# Swap by swap: a minibinder against a halobacterial UspA domain

The target was a UspA domain-containing protein from Halobacteria.

Target sequence: MADLLERVVVPVASEDDAETSARALARQSYGEAVFVHVVEKAGGAPDKAGVEQRELEAEEMFEAARAVLGDVETDIYYGTDVVETIFDAAEDVDASAVVVVPRGGNRLVQMVTGDVALRLVTRNDRPVVVLPADEDGEDSEDVT

Starting binder: NYIVFPGKNKNEDLKRMLQYYLAEAFKDEKDIDRLVIDYKGLKSEKDVKRRAEEIVKEYEKQRQ

Everything said here about structures and binding comes from computational predictions, not from measurements.

## Trial 1: I3E

The modelled interface deteriorated with I3E. In the starting design, I3 sat on the binder's first strand, paired its backbone with target V130 and laid its side chain against target R107 and L108. The glutamate variant could not be placed reliably on the target. Despite the nearby arginine, this spot probably suited a branched, nonpolar side chain better than a charge.

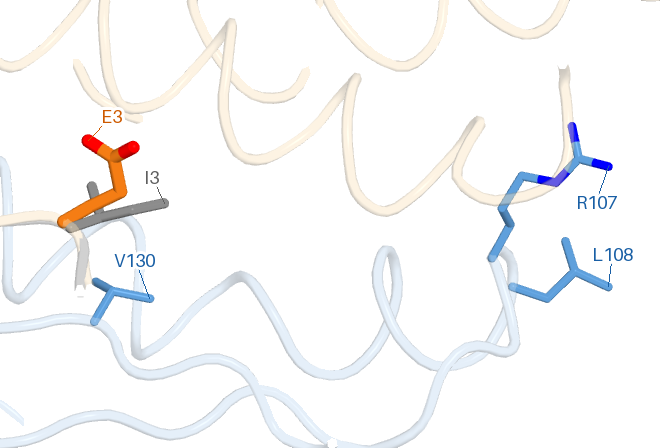
I3E beside target R107, L108 and V130, with the old side chain in gray, the new one in orange and target residues in blue. These views use one predicted model apiece and draw its polar contacts as dashes; only those that persist from model to model count as bonds in the text.

## Trial 2: F26L

F26L left the modelled interface about the same and was not kept. F26, on the binder's first helix, rested against target L108 and hydrogen-bonded through its backbone to target N106. Leucine did both jobs, suggesting that this contact did not require an aromatic ring.

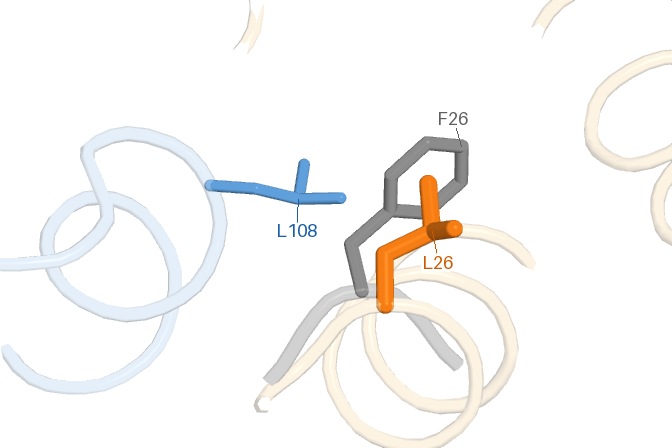
F26L next to target L108.

## Trial 3: E12D+R16L+F26K

Together, E12D+R16L+F26K were expected to reduce affinity. Along the binder's first helix, E12 had formed a salt bridge with target R123, R16 had touched target L118, and F26 had covered target L108. No dependable arrangement emerged for the variant. Putting a charged lysine against a leucine was one plausible cost, but the three effects could not be separated.

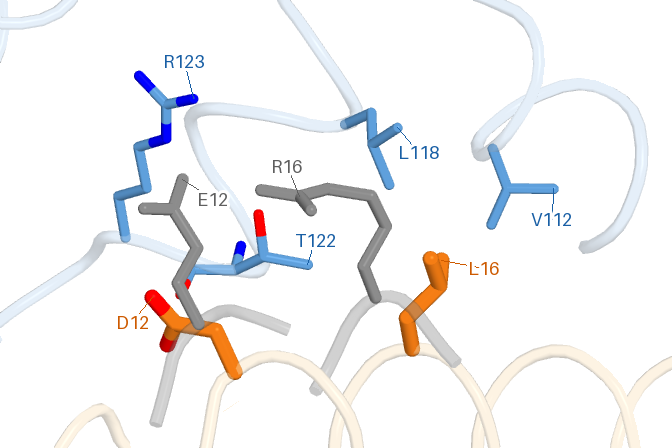
E12D and R16L with target V112, L118, T122 and R123.

## Trial 4: E12G

With E12G alone, the modelled interface deteriorated sharply. Glycine removed the side chain that had met target R123, and the binder's placement became uncertain. The lost salt bridge was not necessarily the cause: glycine also makes a backbone more flexible, which may have loosened the start of the binder's helix.

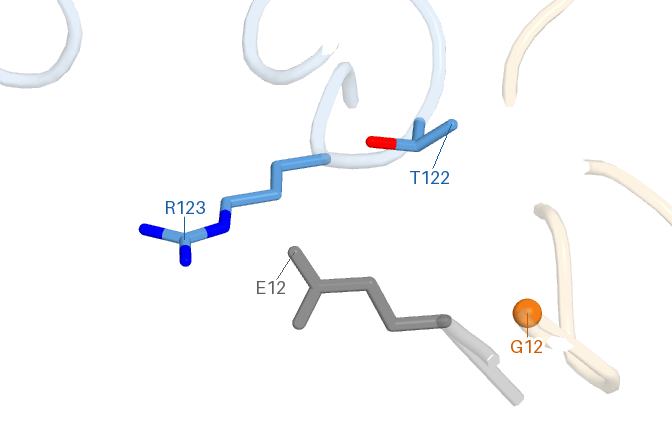
E12G near target T122 and R123.

## Trial 5: E12K+F26W+Y39R

E12K+F26W+Y39R was predicted to reduce affinity, so the starting design stayed in place. The swaps put a positive charge where the binder had met target R123, enlarged the ring beside target L108 and removed a loop tyrosine that had hydrogen-bonded to the backbone of target V121. Repulsion, crowding or the lost bond could each have mattered, and there was no trustworthy complex to decide among them.

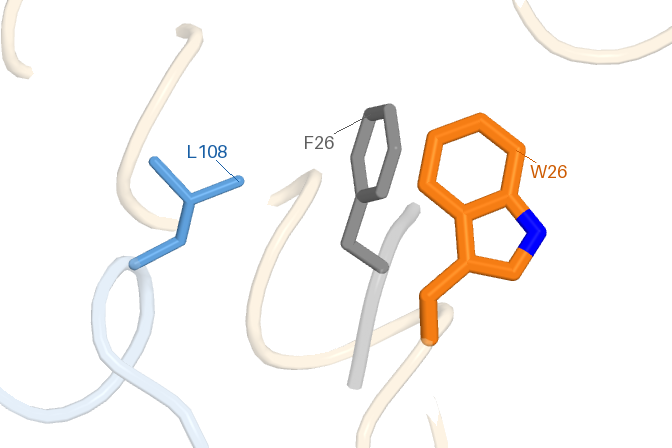
F26W by target L108, with the variant laid onto the earlier design's pose.

## Trial 6: V4I+E12P+D31E

The modelled interface improved with V4I+E12P+D31E, which became the best design so far. Binder V4, on the strand, had nestled against target L4 and V129, whereas I4 only grazed target V128. Binder P12 gave up the salt bridge to target R123 and just brushed T122. Binder loop position 31 had no consistent contact before or after.

These contacts did not explain the gain. Proline often fits the first turn of a helix and may have steadied it, although no swap was isolated.

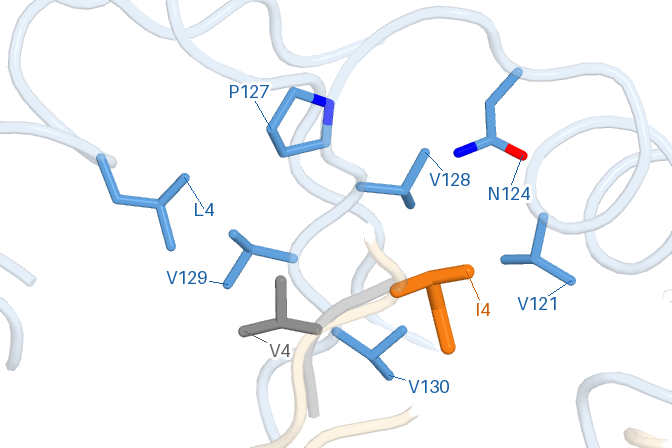
V4I among target L4, P127, V128, V129 and V130.

## Trial 7: Y2P

Added to this new design, Y2P was expected to reduce affinity greatly. Binder Y2, in the loop before the strand, had made only light contact with target R107, V129 and V130, yet the proline variant had no convincing position on the target. Such faint contacts offered little explanation for so large a loss in this sequence.

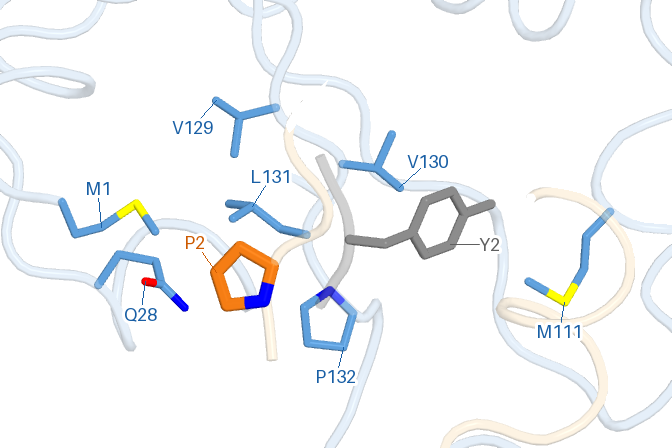
Y2P with target M1, Q28, V129, V130 and L131.

## Trial 8: N11D

N11D made the modelled interface deteriorate severely. Binder N11 lay in the loop just before the first helix and had no lasting target contact, and the aspartate variant could not be positioned with confidence. No lost contact accounted for this. The added charge may have disturbed the loop or been unwelcome near an acidic target.

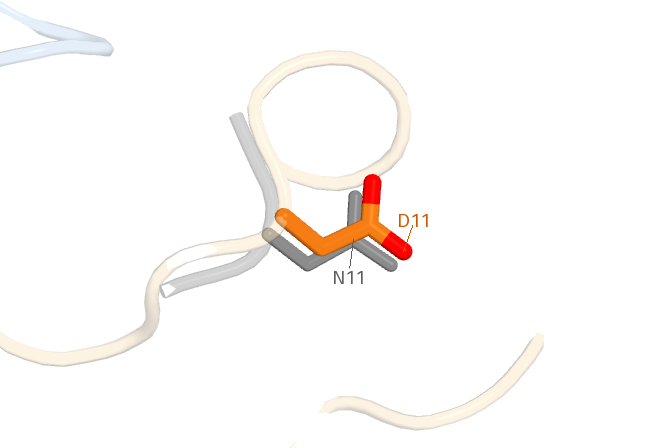
N11D, with no target residue close enough to be drawn.

## Trial 9: Y2F+K15E+A23K

A large reduction in affinity was predicted for Y2F+K15E+A23K. Binder Y2 had only skimmed the target, but binder K15 had leaned on target T122 and hydrogen-bonded to the backbone of N124. Binder A23 had fitted against target V109 and V112.

The variant gave no reliable complex. Reversing the charge at helix position 15, or pushing a long, charged lysine toward two valines, seemed likelier causes than losing the tyrosine hydroxyl, though none was tested alone.

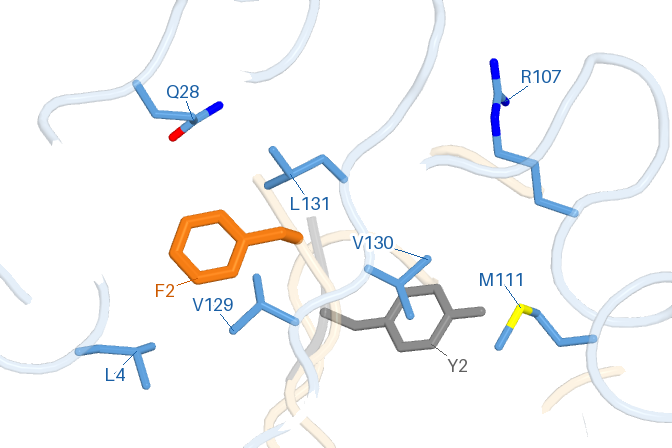
Y2F near target L4, Q28, R107, V129 and L131.

## Trial 10: Q19I

Expected affinity was essentially unchanged by Q19I, and the swap was not kept. Binder Q19, in the middle of the first helix, had contacted target L118 and V121. Isoleucine kept both and also reached target V112, a reasonable match for this nonpolar patch. Elsewhere, binder Y2 gained packing with target L4 and L5 and a hydrogen bond to Q28, while binder I32 lost its contact with target L108. The added contacts brought no clear net benefit.

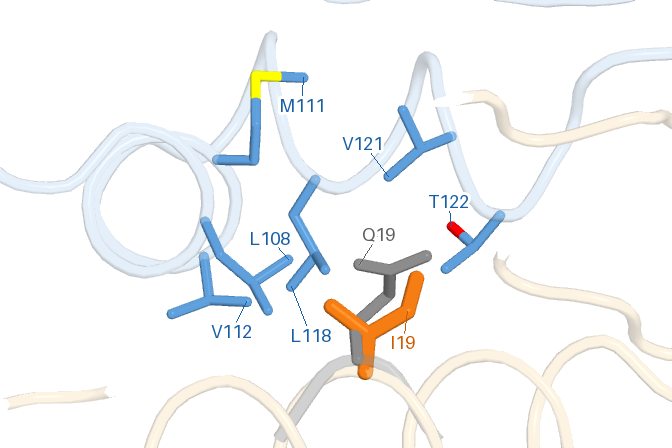
Q19I facing target M111, V112, L118 and V121.

## Trial 11: F5Y+Y20S+E29R

The modelled interface deteriorated markedly under F5Y+Y20S+E29R. Binder F5 on the strand and E29 in a loop had used their backbones to hydrogen-bond with target N124 and N106, respectively. Binder Y20, on the helix, had covered target V112 and L118. The variant's placement was too uncertain to read. A small, polar serine would probably leave that nonpolar patch exposed, but the added hydroxyl or the reversed charge could also have contributed.

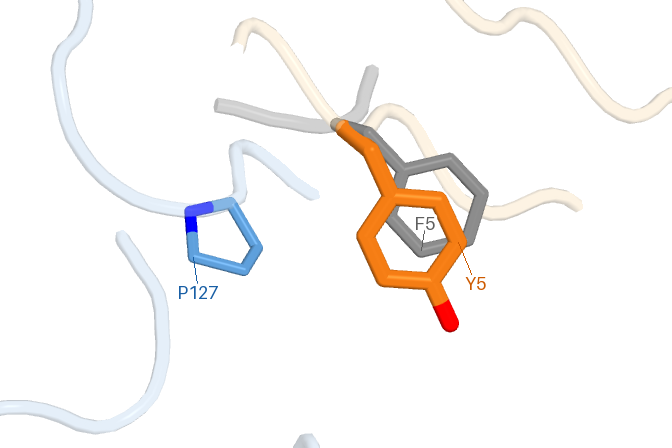
F5Y near target P127, with the variant superimposed on the earlier design's pose.

## Trial 12: Y2P+Q19I

Y2P+Q19I was expected to enhance affinity over the trial 6 design, and both swaps were carried forward. Binder P2 kept the tyrosine's light contacts and also brushed target M1 and L131. Binder I19 met target L118 and V121, as glutamine had. Meanwhile, binder F5 gained contact with target M111, and binder A23 lost target V109.

On the same parent, Y2P alone had been very damaging and Q19I alone neutral, so the benefit belonged to the pair. They may have let the strand and helix settle differently together, although the contacts did not show how.

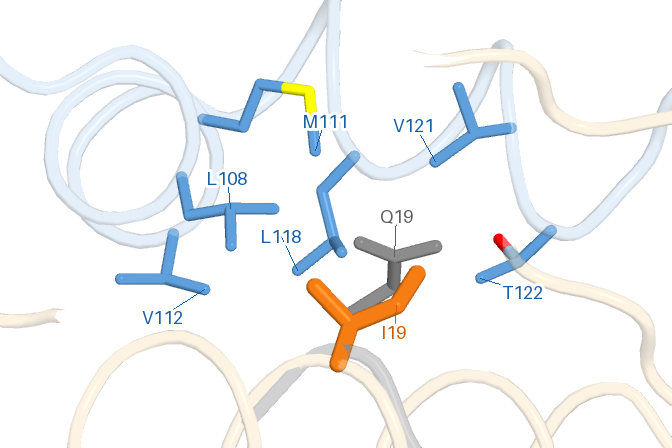
Q19I amid target L108, M111, V112, L118 and V121.

## Trial 13: Y39F

Y39F improved the modelled interface and joined the best design so far. The binder's loop tyrosine had hydrogen-bonded to the backbone of target V121, whereas phenylalanine packed against that valine. Binder F5 also reached target V128, binder P12 settled against target T122, and the backbone of binder N9 bonded to target D125. Binder R16 lost target L118.

A hydroxyl must shed water to enter an interface, and here its hydrogen bond may not have repaid that cost.

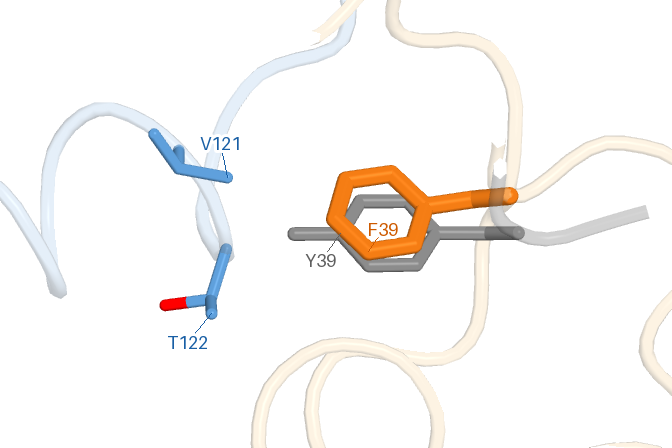
Y39F beside target V121 and T122.

## Trial 14: P12E+S44T

P12E+S44T was predicted to reduce affinity substantially. The restored binder E12 touched target R123 as well as T122, without a salt bridge, and binder loop position 44 had no steady contact in either form. The losses lay nearby: binder N9 gave up its bond to target D125, and binder K15 lost both a salt bridge to D125 and a hydrogen bond to the backbone of target V121. Disruption of this polar cluster may explain the result, though it could not be assigned to either swap.

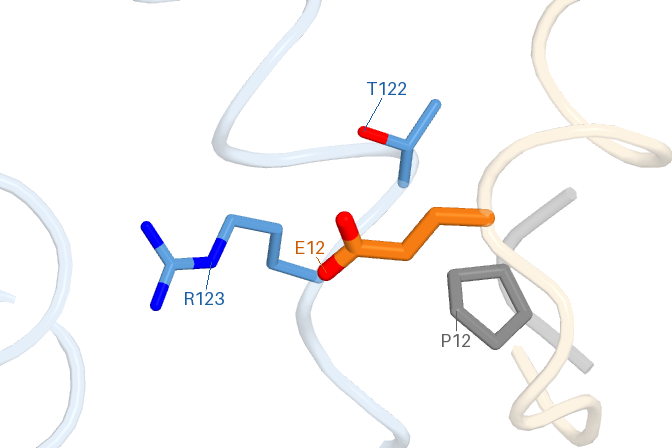
P12E alongside target T122 and R123.

## Trial 15: P2W

With P2W, the modelled interface deteriorated. Where proline had made only glancing contacts, tryptophan lay against target L4, L5, Q28, V129 and L131 and hydrogen-bonded to Q28. Binder N1, F5 and R16 also gained interactions. However, binder F5 came away from target M111 and V128, and binder N9 lost its bond to target D125. The bulky ring may have won its own contacts by shifting the rest of the strand.

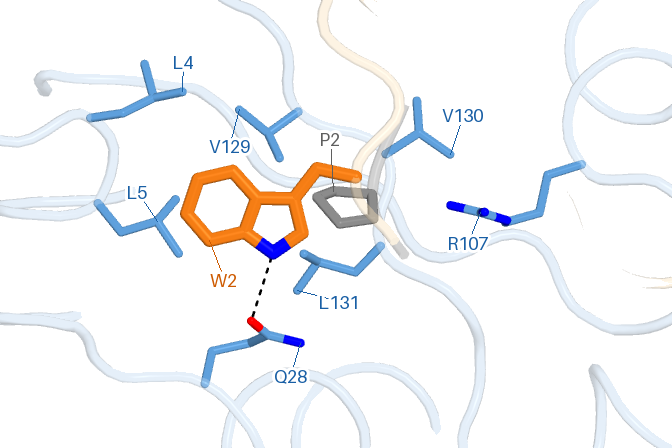
P2W among target L4, L5, Q28, V129 and L131.

## Trial 16: P6L+P12E+D33G

Enhanced affinity was predicted for P6L+P12E+D33G, making it the best design so far. On the binder's strand, L6 packed against target P127, which proline had only grazed. Binder E12 hydrogen-bonded to target T122, and binder loop residue G33 brushed target R107 as aspartate had. Binder R16 regained target L118, but the F5 and N9 contacts lost in trial 15 disappeared here too, and binder E31 came close to the like-charged target D136.

Those losses were therefore not decisive by themselves. Since P12E had also been part of the poor result in trial 14, leucine packing or glycine flexibility may have made the difference.

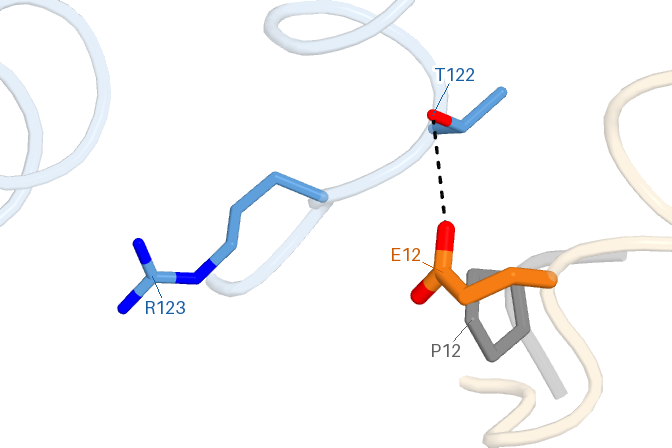
P12E with target T122 and R123.

## Trial 17: N1S+K15L+F39I

N1S+K15L+F39I caused a steep deterioration of the modelled interface. Binder S1 preserved the terminal backbone hydrogen bond to target R107. Binder L15 contacted target L118, V121 and T122 but lacked lysine's hydrogen bond to the T122 backbone. Binder F39 had rested on target N124, whereas I39 scarcely reached it or V121. Losing the lysine's polar tip or the ring's reach could have been responsible, and new packing by binder F5 and E12 did not compensate.

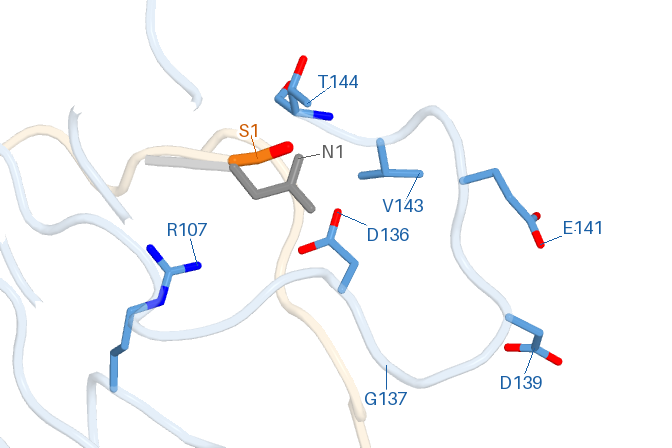
N1S near target R107, D136, D139 and E141.

## Trial 18: K46D

K46D was expected to enhance affinity and was kept. Position 46, on the binder's second helix, had no persistent target contact with either side chain, so the effect was presumably indirect. Binder F5 regained target M111, binder K8 and N9 engaged target D125, and binder E31 no longer sat close to target D136. Aspartate near the start of a helix can stabilize it, which may have helped the binder hold its shape.

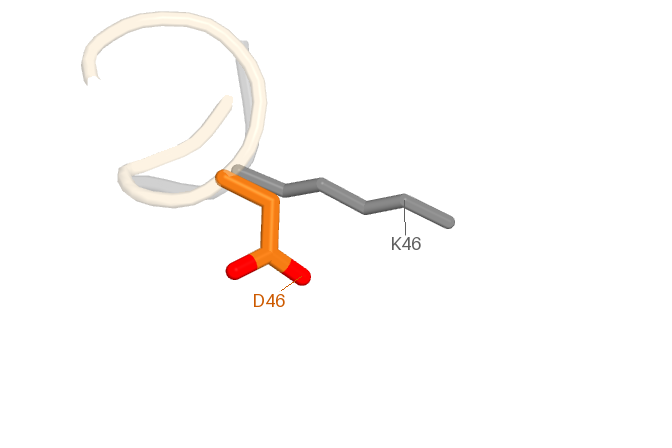
K46D, with no target residue near enough to show.

## The final design and what this target wants

The trial 18 design was the best overall, with a confidently predicted interface that was far better than the starting one. It carried Y2P+V4I+P6L+Q19I+D31E+D33G+Y39F+K46D, and position 12 had returned to glutamate.

Final binder: NPIIFLGKNKNEDLKRMLIYYLAEAFKDEKEIGRLVIDFKGLKSEDDVKRRAEEIVKEYEKQRQ

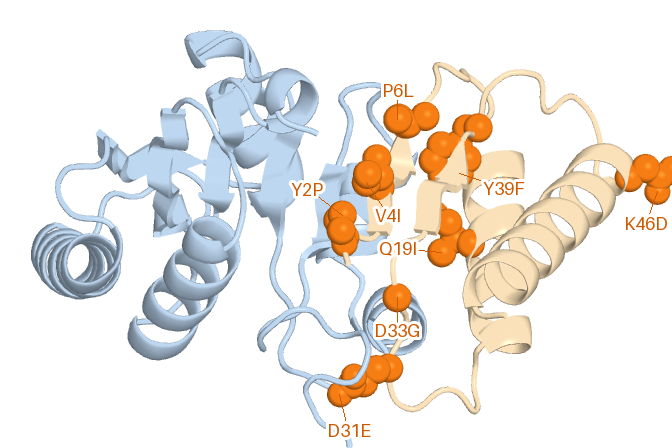
The whole final complex, with the target in pale blue, the binder in pale orange and side chains that differ from the start as orange spheres.

The predictions favored a nonpolar binder strand paired with the target's strand. Binder I3 and F5 made backbone hydrogen bonds to target V130 and V128, and the F5 ring met target M111, V121 and V130. Alongside them, binder I4 contacted target M1 and L4, and binder L6 contacted target P127.

They also favored a hydrophobic helix face, with binder I19, Y20, a small A23 and F26 covering target L108, M111, V112, L118 and V121. Leucine served about equally well at binder position 26. In the binder's loops, phenylalanine was preferred to tyrosine at 39, while the backbones of N1, E29 and I32 held target N106 and R107. At the polar edge, the favored arrangement had binder K8, N9 and a positively charged K15 around target D125, with K15 also bonded to the backbone of target T122.

The predictions argued against glutamate at binder position 3, aspartate at 11, glycine at 12 and tryptophan at 2. Less directly, combined swaps warned against replacing binder K15, shrinking Y20 or putting a long, charged residue at 23. Proline at 2 was favored only together with I19, and the choice between proline and glutamate at 12 varied with the accompanying swaps, so both positions are best judged in the context of the whole binder.